The target was a bacterial metal-binding protein.

Target sequence: MQINVSQLLKESIGATREYRVDEPADIIGDGNKYNVAGDCRLLRTDRSILATCSLKTEVALICCRCLCRFRYPLEIRFEEEFLPTLDILSGTPLPPPEESHAFTIDEHHTLDLSEAVRQYALMSVPMKELCDEDCAGICQSCGKNLNQGKCDCPAPEIDHRWSALTKLQ

Starting binder sequence: VERVEAPRDRGLILARVYFRDGNRALGKFNYRERDGRVIEARLLKSQPPRGDRRLTEADRPEVARYIIRVLN

Folding the sequences together gives this model.
Amino acid sequence: MQINVSQLLKESIGATREYRVDEPADIIGDGNKYNVAGDCRLLRTDRSILATCSLKTEVALICCRCLCRFRYPLEIRFEEEFLPTLDILSGTPLPPPEESHAFTIDEHHTLDLSEAVRQYALMSVPMKELCDEDCAGICQSCGKNLNQGKCDCPAPEIDHRWSALTKLQ
Amino acid sequence: VERVEAPRDRGLILARVYFRDGNRALGKFNYRERDGRVIEARLLKSQPPRGDRRLTEADRPEVARYIIRVLN
Repeated sequence: MQINVSQLLKESIGATREYRVDEPADIIGDGNKYNVAGDCRLLRTDRSILATCSLKTEVALICCRCLCRFRYPLEIRFEEEFLPTLDILSGTPLPPPEESHAFTIDEHHTLDLSEAVRQYALMSVPMKELCDEDCAGICQSCGKNLNQGKCDCPAPEIDHRWSALTKLQ
Repeated sequence: VERVEAPRDRGLILARVYFRDGNRALGKFNYRERDGRVIEARLLKSQPPRGDRRLTEADRPEVARYIIRVLN
């Protein structure tokens, strides 16, 4: 999601550009690419470019209870400032940002949305990935998906060590 | 604040904050460690997810303490 902003950096404060995102990206760090689509507005500020994005995607997750694969819709909305590293007019290096995790515009005046999109996508995925809030899970003996029916296994004895650890955590 | 989820990611904490009224907030925190314990969490940026609210200045110290408890 790379945008050349050299022309926008030359414009006056308050100038804007609209950028349509519609491309595959590895947004959750699983090695798969998911199509990300939506709109970003780039605003020239006194010392930076402010990117305001509203993006949508759908990712493949694995339910942590029943282990089925399912599709999870994500809405990715953020506003992040991108700081130039070279002065567009003089070519002089600019001081590095005080924040070590600040977003920057490179020496070729390229603004890359990819890390911001990745961070906000990760914050949109729940820590417990469930296909359904009421997911029944799998049978511990045979591995049957209990959302799809009952298994014929005898009722298993509950392991009290697991129950105790769950209560303590 | 009801609950905080505070996963670590590439030197940041990408927090989701759950309020008792059902609202949520997103926050990016820088942090410092000593002896494997988080000793400080500082808010860098807060964003509302769709339909939720932004972390306020009043929320910041409570959320930082919660993050330290959760991660230690």

Every structure and binding outcome described here came from prediction, and none was measured.

## Mutant 1: Leu12→Tyr

In the presence of Leu12→Tyr, predicted binding appeared greatly diminished relative to the starting binder. Leu12, on the binder's second strand, had rested against His101 in a target loop. With tyrosine there, the binder could no longer be placed reliably, leaving no new contacts to interpret. The site may have depended on leucine's particular size and nonpolar shape. The parent sequence, meaning the best design so far, remained the starting binder.

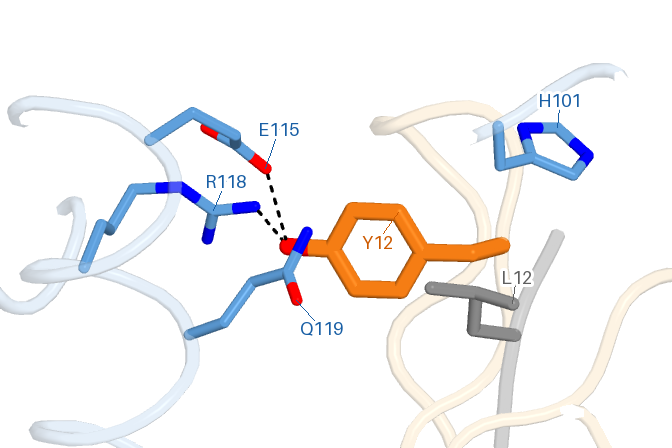
Leu12→Tyr, with the old side chain in gray, the new one in orange, and target residues His101, Glu115, Arg118 and Gln119 in blue. These views use one predicted model apiece and draw its polar contacts as dashes; the description keeps to bonds found in a majority of the models.

## Mutant 2: Gly27→Tyr

Gly27→Tyr was predicted to be roughly binding-neutral. Glycine on the third strand had only grazed the target's Met123, and tyrosine did no more. Neighboring side chains on a strand point in opposite directions, so with binder residues 26 and 28 facing the target, the ring probably pointed away.

Elsewhere, the binder gained hydrogen bonds to target Glu99 and His101, but lost a hydrogen bond to Glu79 and a salt bridge to Glu75. These shifts may have offset one another. The swap was not kept.

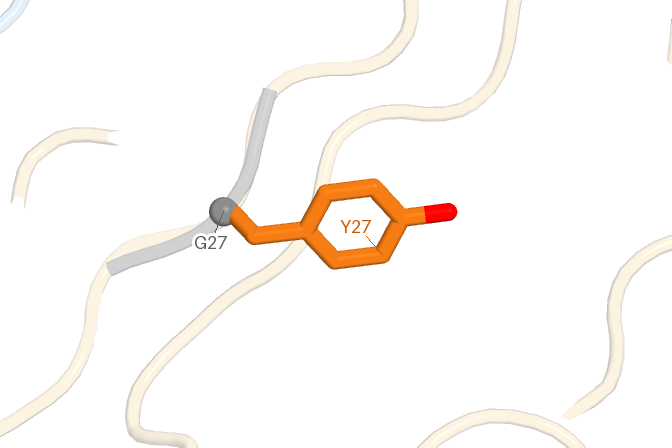
Gly27→Tyr on the binder, with no target residue near enough to be drawn.

## Mutant 3: Leu12→Phe

The modelled interface with Leu12→Phe was likely far worse than that of the parent sequence. Leucine's packing against target His101 gave way to an uncertain complex. Phenylalanine lacks tyrosine's hydroxyl, so that group alone could not explain the first result. A flat, rigid ring seemed a poor substitute for a branched side chain, even though both are hydrophobic.

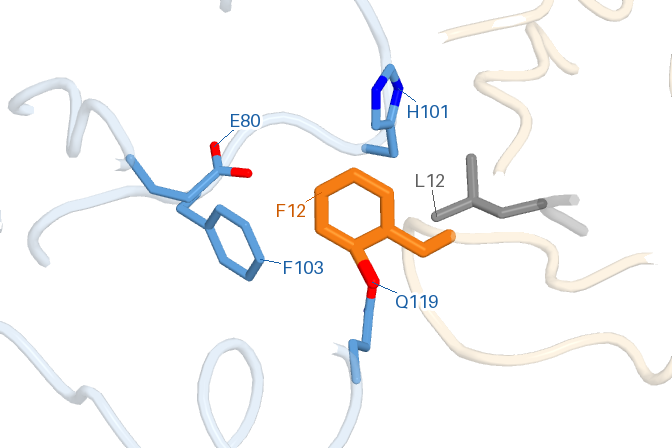
Leu12→Phe beside target residues Glu80, His101, Phe103 and Gln119.

## Mutant 4: Leu12→Lys

Leu12→Lys, applied to the parent sequence, yielded a much looser binder in the prediction. No dependable binding arrangement emerged. Lysine is flexible, so ring rigidity was not a complete explanation either. Its charged tip may have been costly to bury where leucine had met target His101. Leu12 stayed.

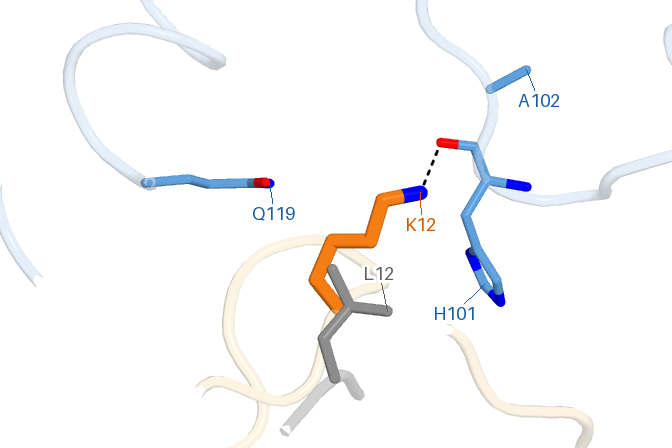
Leu12→Lys with target residues His101, Ala102 and Gln119.

## Mutant 5: Gln47→Tyr

With Gln47→Tyr, the modelled complex seemed far more loosely bound. Gln47, on the fourth strand, had lain against the target's Phe78 and Tyr120 while hydrogen-bonding to Tyr120 and the backbone of Glu79. The mutant had no trustworthy placement. Glutamine's slim amide can both donate and accept hydrogen bonds, and a bulky phenol probably could not reproduce that geometry. The swap was dropped.

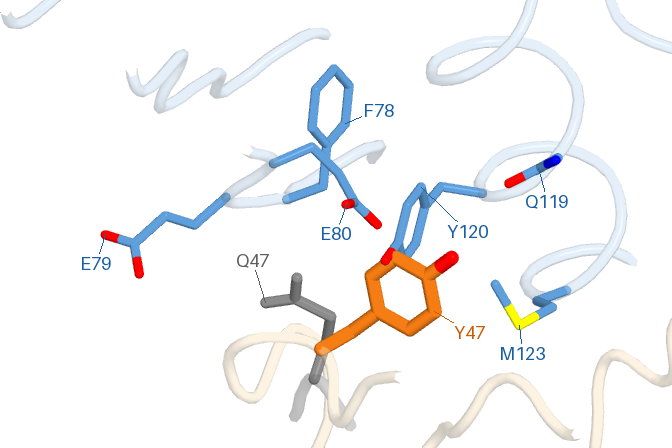
Gln47→Tyr laid onto the parent's pose, among target residues Phe78, Glu79, Glu80 and Tyr120.

## Mutant 6: Pro49→Phe

As for Pro49→Phe, the binder ended up with better predicted binding. Proline on the fourth strand had made no consistent contact, whereas phenylalanine reached Ser124 in the target's helix. Binder residues Arg16 and Gln47 gained hydrogen bonds to the backbones of target Ser124 and Arg77, respectively. In exchange, Gln47 lost its bond to target Glu79, and binder Arg50 lost its salt bridge to Glu75.

The ring plausibly helped by covering more of the target, and removing proline, which lacks a backbone NH, may also have suited the strand. Phe49 entered the parent sequence.

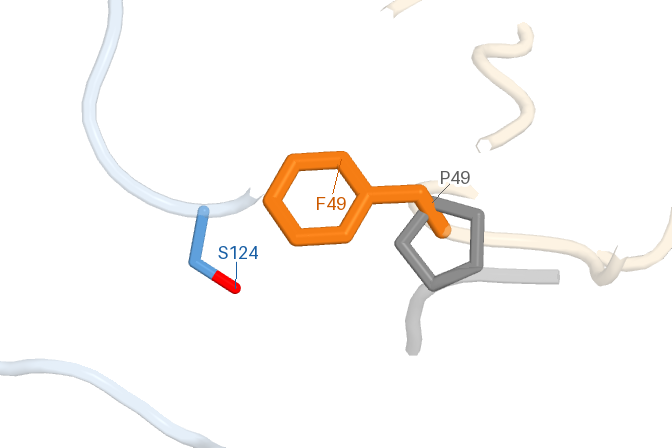
Pro49→Phe next to the target's Ser124.

## Mutant 7: Lys45→Tyr

In the presence of Lys45→Tyr, computed binding appeared sharply reduced. Lys45, on the fourth strand, had hydrogen-bonded to the backbone of target Glu79 and leaned on Glu80. With tyrosine, the binder's position became uncertain. A flexible, positive side chain probably suited this acidic target strand better than a neutral ring did, and lysine was retained.

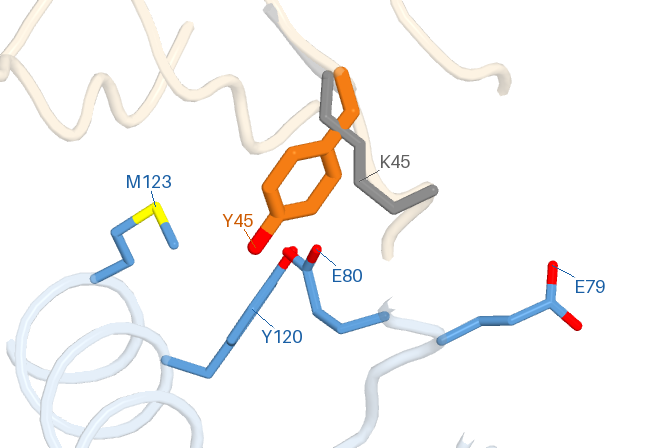
Lys45→Tyr overlaid on the parent's pose, with target residues Glu79, Glu80, Tyr120 and Met123.

## Mutant 8: Arg24→Ile

Arg24→Ile was a gain for predicted binding. Neither residue at this third-strand position made lasting contact with the target, so the contacts did not explain the result. One possibility is that isoleucine, a β-branched residue that favors strands, steadied the sheet carrying the binding residues. The parent sequence now held Arg24→Ile + Pro49→Phe.

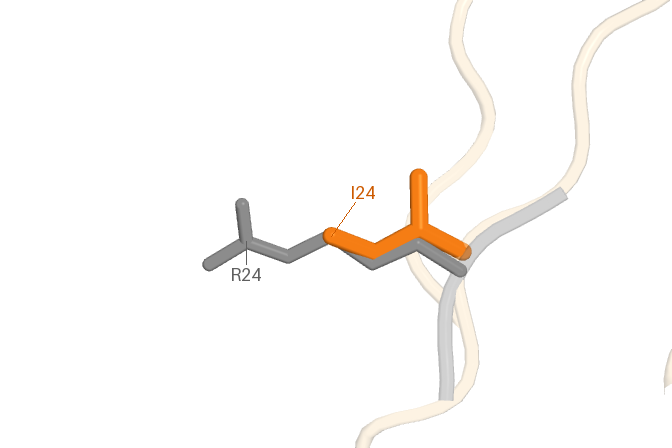
Arg24→Ile on the binder, with no target residue close enough to show.

## Mutant 9: Leu26→Ala

The predicted interface with Leu26→Ala was likely much poorer than the parent's. Leu26, on the third strand, had packed against Met123 of the target helix, which alanine scarcely reached. Binder Glu5 also lost its hydrogen bond to the backbone of target Met127, while binder Arg16 traded a bond to Ser124 for one to Val125.

Trimming leucine to a methyl group probably left a gap in the hydrophobic cover that binder residues 14, 26 and 28 had formed around Met123. Leucine was kept.

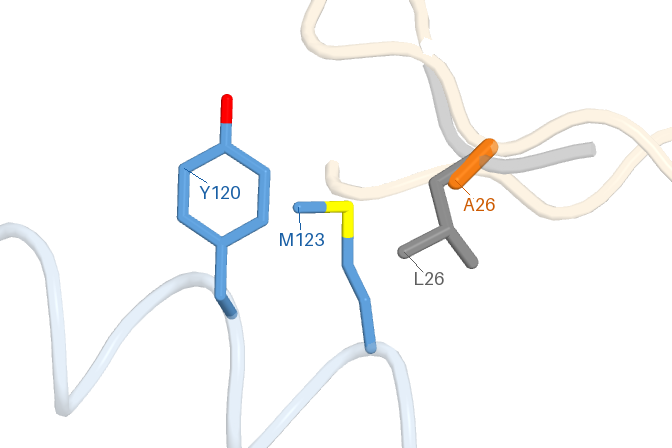
Leu26→Ala opposite target residues Tyr120 and Met123.

## Mutant 10: Leu12→Tyr

Leu12→Tyr, applied this time to the parent carrying Ile24 and Phe49, yielded a far looser predicted binder. Leucine had still been resting on target His101, and tyrosine again left the complex poorly defined. The gains elsewhere apparently could not compensate for disturbing this site, and the parent sequence was unchanged.

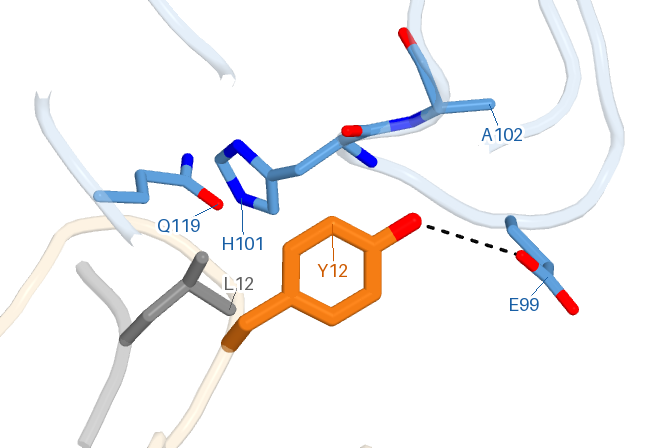
Leu12→Tyr near target residues Glu99, His101, Ala102 and Gln119.

## Mutant 11: Leu12→Ser

With Leu12→Ser, the computed complex seemed much more weakly held. No reliable arrangement replaced the one in which leucine met target His101. Serine is small and polar, so excess bulk could not account for every loss here. Taken together, the aromatic, charged and small replacements suggested a need for both leucine's hydrophobic surface and its shape. Serine was not adopted.

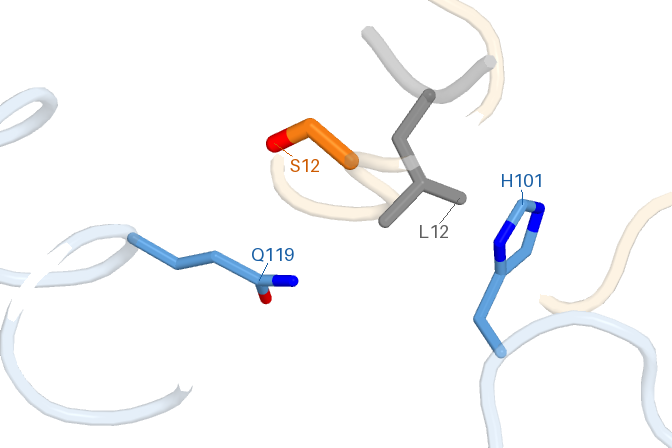
Leu12→Ser alongside target residues His101 and Gln119.

## Mutant 12: Asp9→Lys

As for Asp9→Lys, the binder was predicted to end up binding far worse. Asp9, on the first strand, had formed a salt bridge with target Arg118 while lying near the like-charged Glu115. Reversing the charge might have eased that repulsion, but the mutant found no convincing placement.

Lysine presumably turned the attraction to Arg118 into repulsion, while the binder's Arg10 had already supplied a partner for Glu115. A charge is best judged against all its neighbors. Asp9 remained.

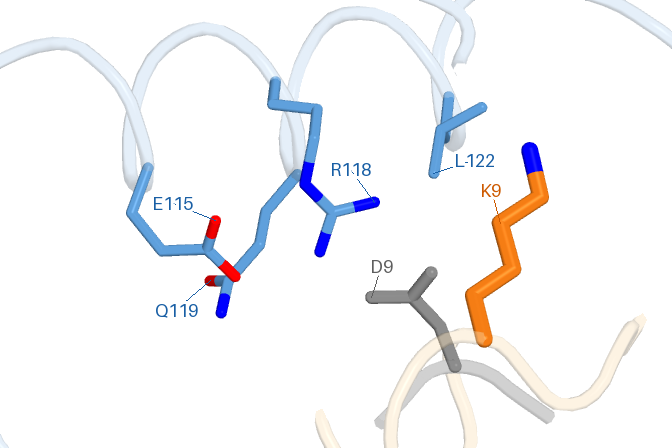
Asp9→Lys superimposed on the parent's pose, with target residues Glu115, Arg118, Gln119 and Leu122.

## Mutant 13: Arg16→Tyr

In the presence of Arg16→Tyr, modelled binding appeared severely diminished. Arg16, on the second strand, had hydrogen-bonded to the backbone of target Met123 and Ser124, and without it the binder could not be positioned with confidence. The end of a helix exposes carbonyl oxygens, which suit arginine's positive charge and spread of donors. Tyrosine's hydroxyl was probably an inadequate replacement, and the swap was set aside.

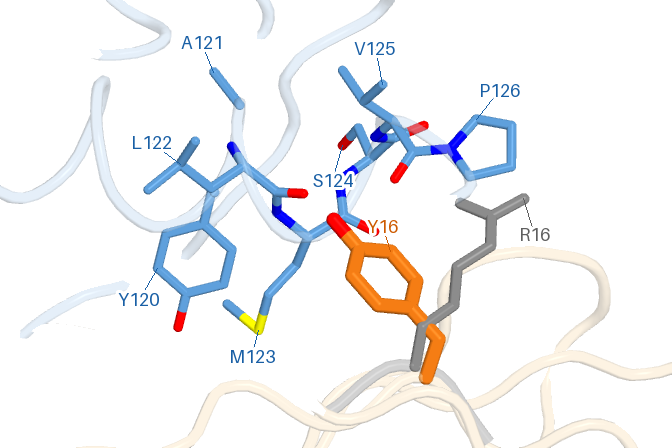
Arg16→Tyr laid onto the parent's pose, beside the target stretch from Tyr120 to Pro126.

## Mutant 14: Pro7→Met

Pro7→Met was a predicted gain for binding. Proline on the first strand had only brushed target Met127. Methionine settled against both Leu122 and Met127, and binder Arg16 added packing on target Met123. A longer, pliable, nonpolar side chain plausibly filled the space between these hydrophobic residues of the target's helix and loop. Met7 joined Ile24 and Phe49 in the parent sequence.

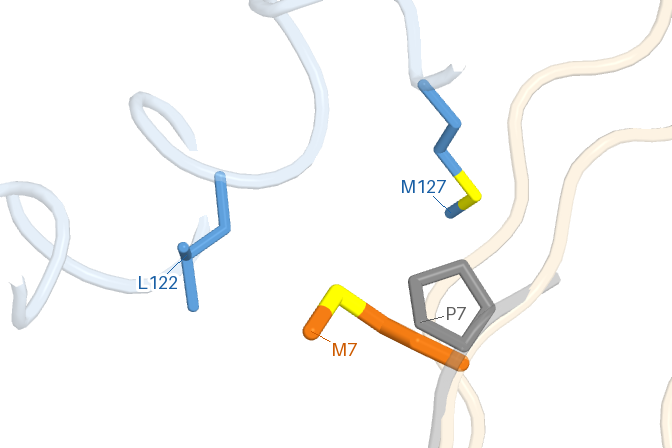
Pro7→Met with target residues Leu122 and Met127.

## Mutant 15: Glu5→Phe

The computed interface with Glu5→Phe was likely on a par with the parent's. Glu5, on the first strand, had both packed against target Met127 and hydrogen-bonded to its backbone. Phenylalanine kept only the packing, while binder Met7 lost its own contact with Met127 and the contacts of binder Arg16 and Gln47 shifted. The ring may simply have taken over surface that methionine already covered. It was not carried forward.

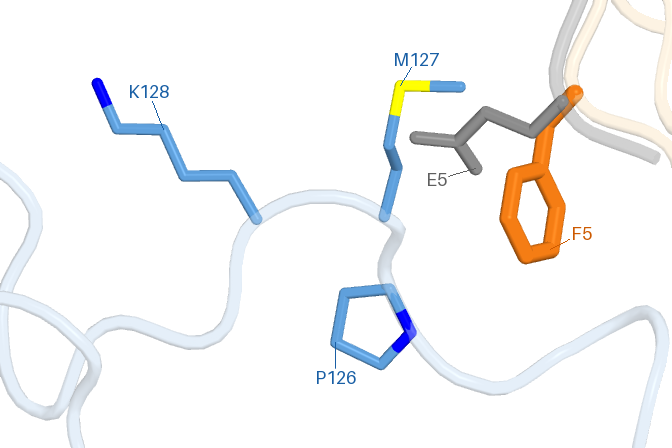
Glu5→Phe near target residues Pro126, Met127 and Lys128.

## Mutant 16: Lys28→Arg

Lys28→Arg yielded a binder predicted to be about equivalent to the parent sequence. Arginine at this third-strand position preserved lysine's salt bridge to target Glu80 and hydrogen bond to Gln119. It added a bond to the backbone of target His101 and lay against Phe103 and Tyr120 instead of Met123.

Elsewhere, binder Arg16 lost its packing on Met123, Lys45 lost its bond to target Glu79, and Gln47 changed hydrogen-bond partners. The conserved positive charge may have mattered more than the added reach. Lys28 stayed.

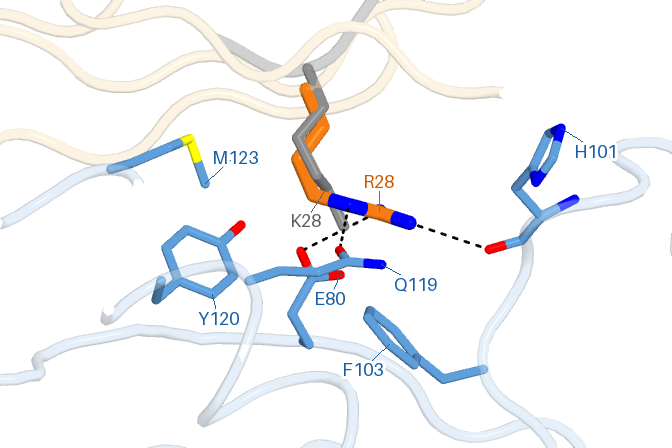
Lys28→Arg among target residues Glu80, His101, Phe103, Gln119, Tyr120 and Met123.

## The design and its target

The best design in the series carried Pro7→Met + Arg24→Ile + Pro49→Phe. It had a confidently modelled interface and was predicted to bind far better than the starting binder.

Final binder sequence: VERVEAMRDRGLILARVYFRDGNIALGKFNYRERDGRVIEARLLKSQPFRGDRRLTEADRPEVARYIIRVLN

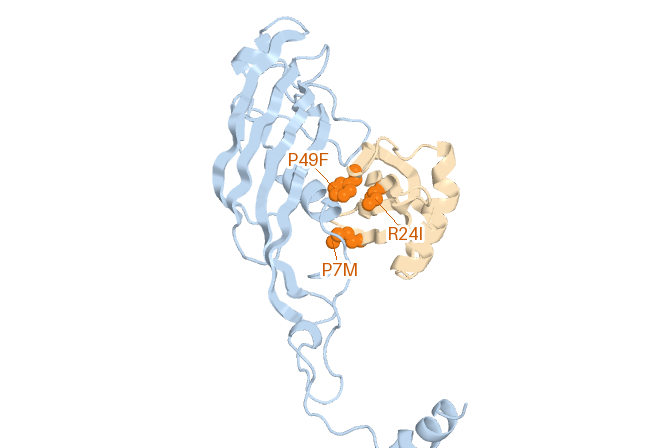
The whole final complex, with the target in pale blue, the binder in pale orange, and the side chains from Pro7→Met + Arg24→Ile + Pro49→Phe as orange spheres.

The predictions favored a binder that covered the target's helix and the following loop with nonpolar side chains: Leu14 and Leu26 around target Met123, Met7 against Leu122 and Met127, and Phe49 against Ser124. Leu14 was never varied, so its role was inferred from contacts alone. Against target His101, leucine at position 12 far outranked every alternative tried. Away from the interface, isoleucine was preferred to arginine at 24.

Around that hydrophobic patch, the predictions favored well-matched polar groups on the binder: aspartate at 9 for target Arg118, arginine at 16 for the backbone at the helix end, lysine or arginine at 28 for Glu80 and Gln119, and Lys45 and Gln47 along the target strand from Arg77 to Glu80.

They argued against replacing Leu12, shortening Leu26, reversing the charge of Asp9, or putting tyrosine at binder positions 16, 45 or 47. Aromatic rings at 5 and 27 brought no clear benefit. Added hydrophobic bulk was favored where it reached target surface that the old side chain had largely missed, without replacing a polar residue already engaged there.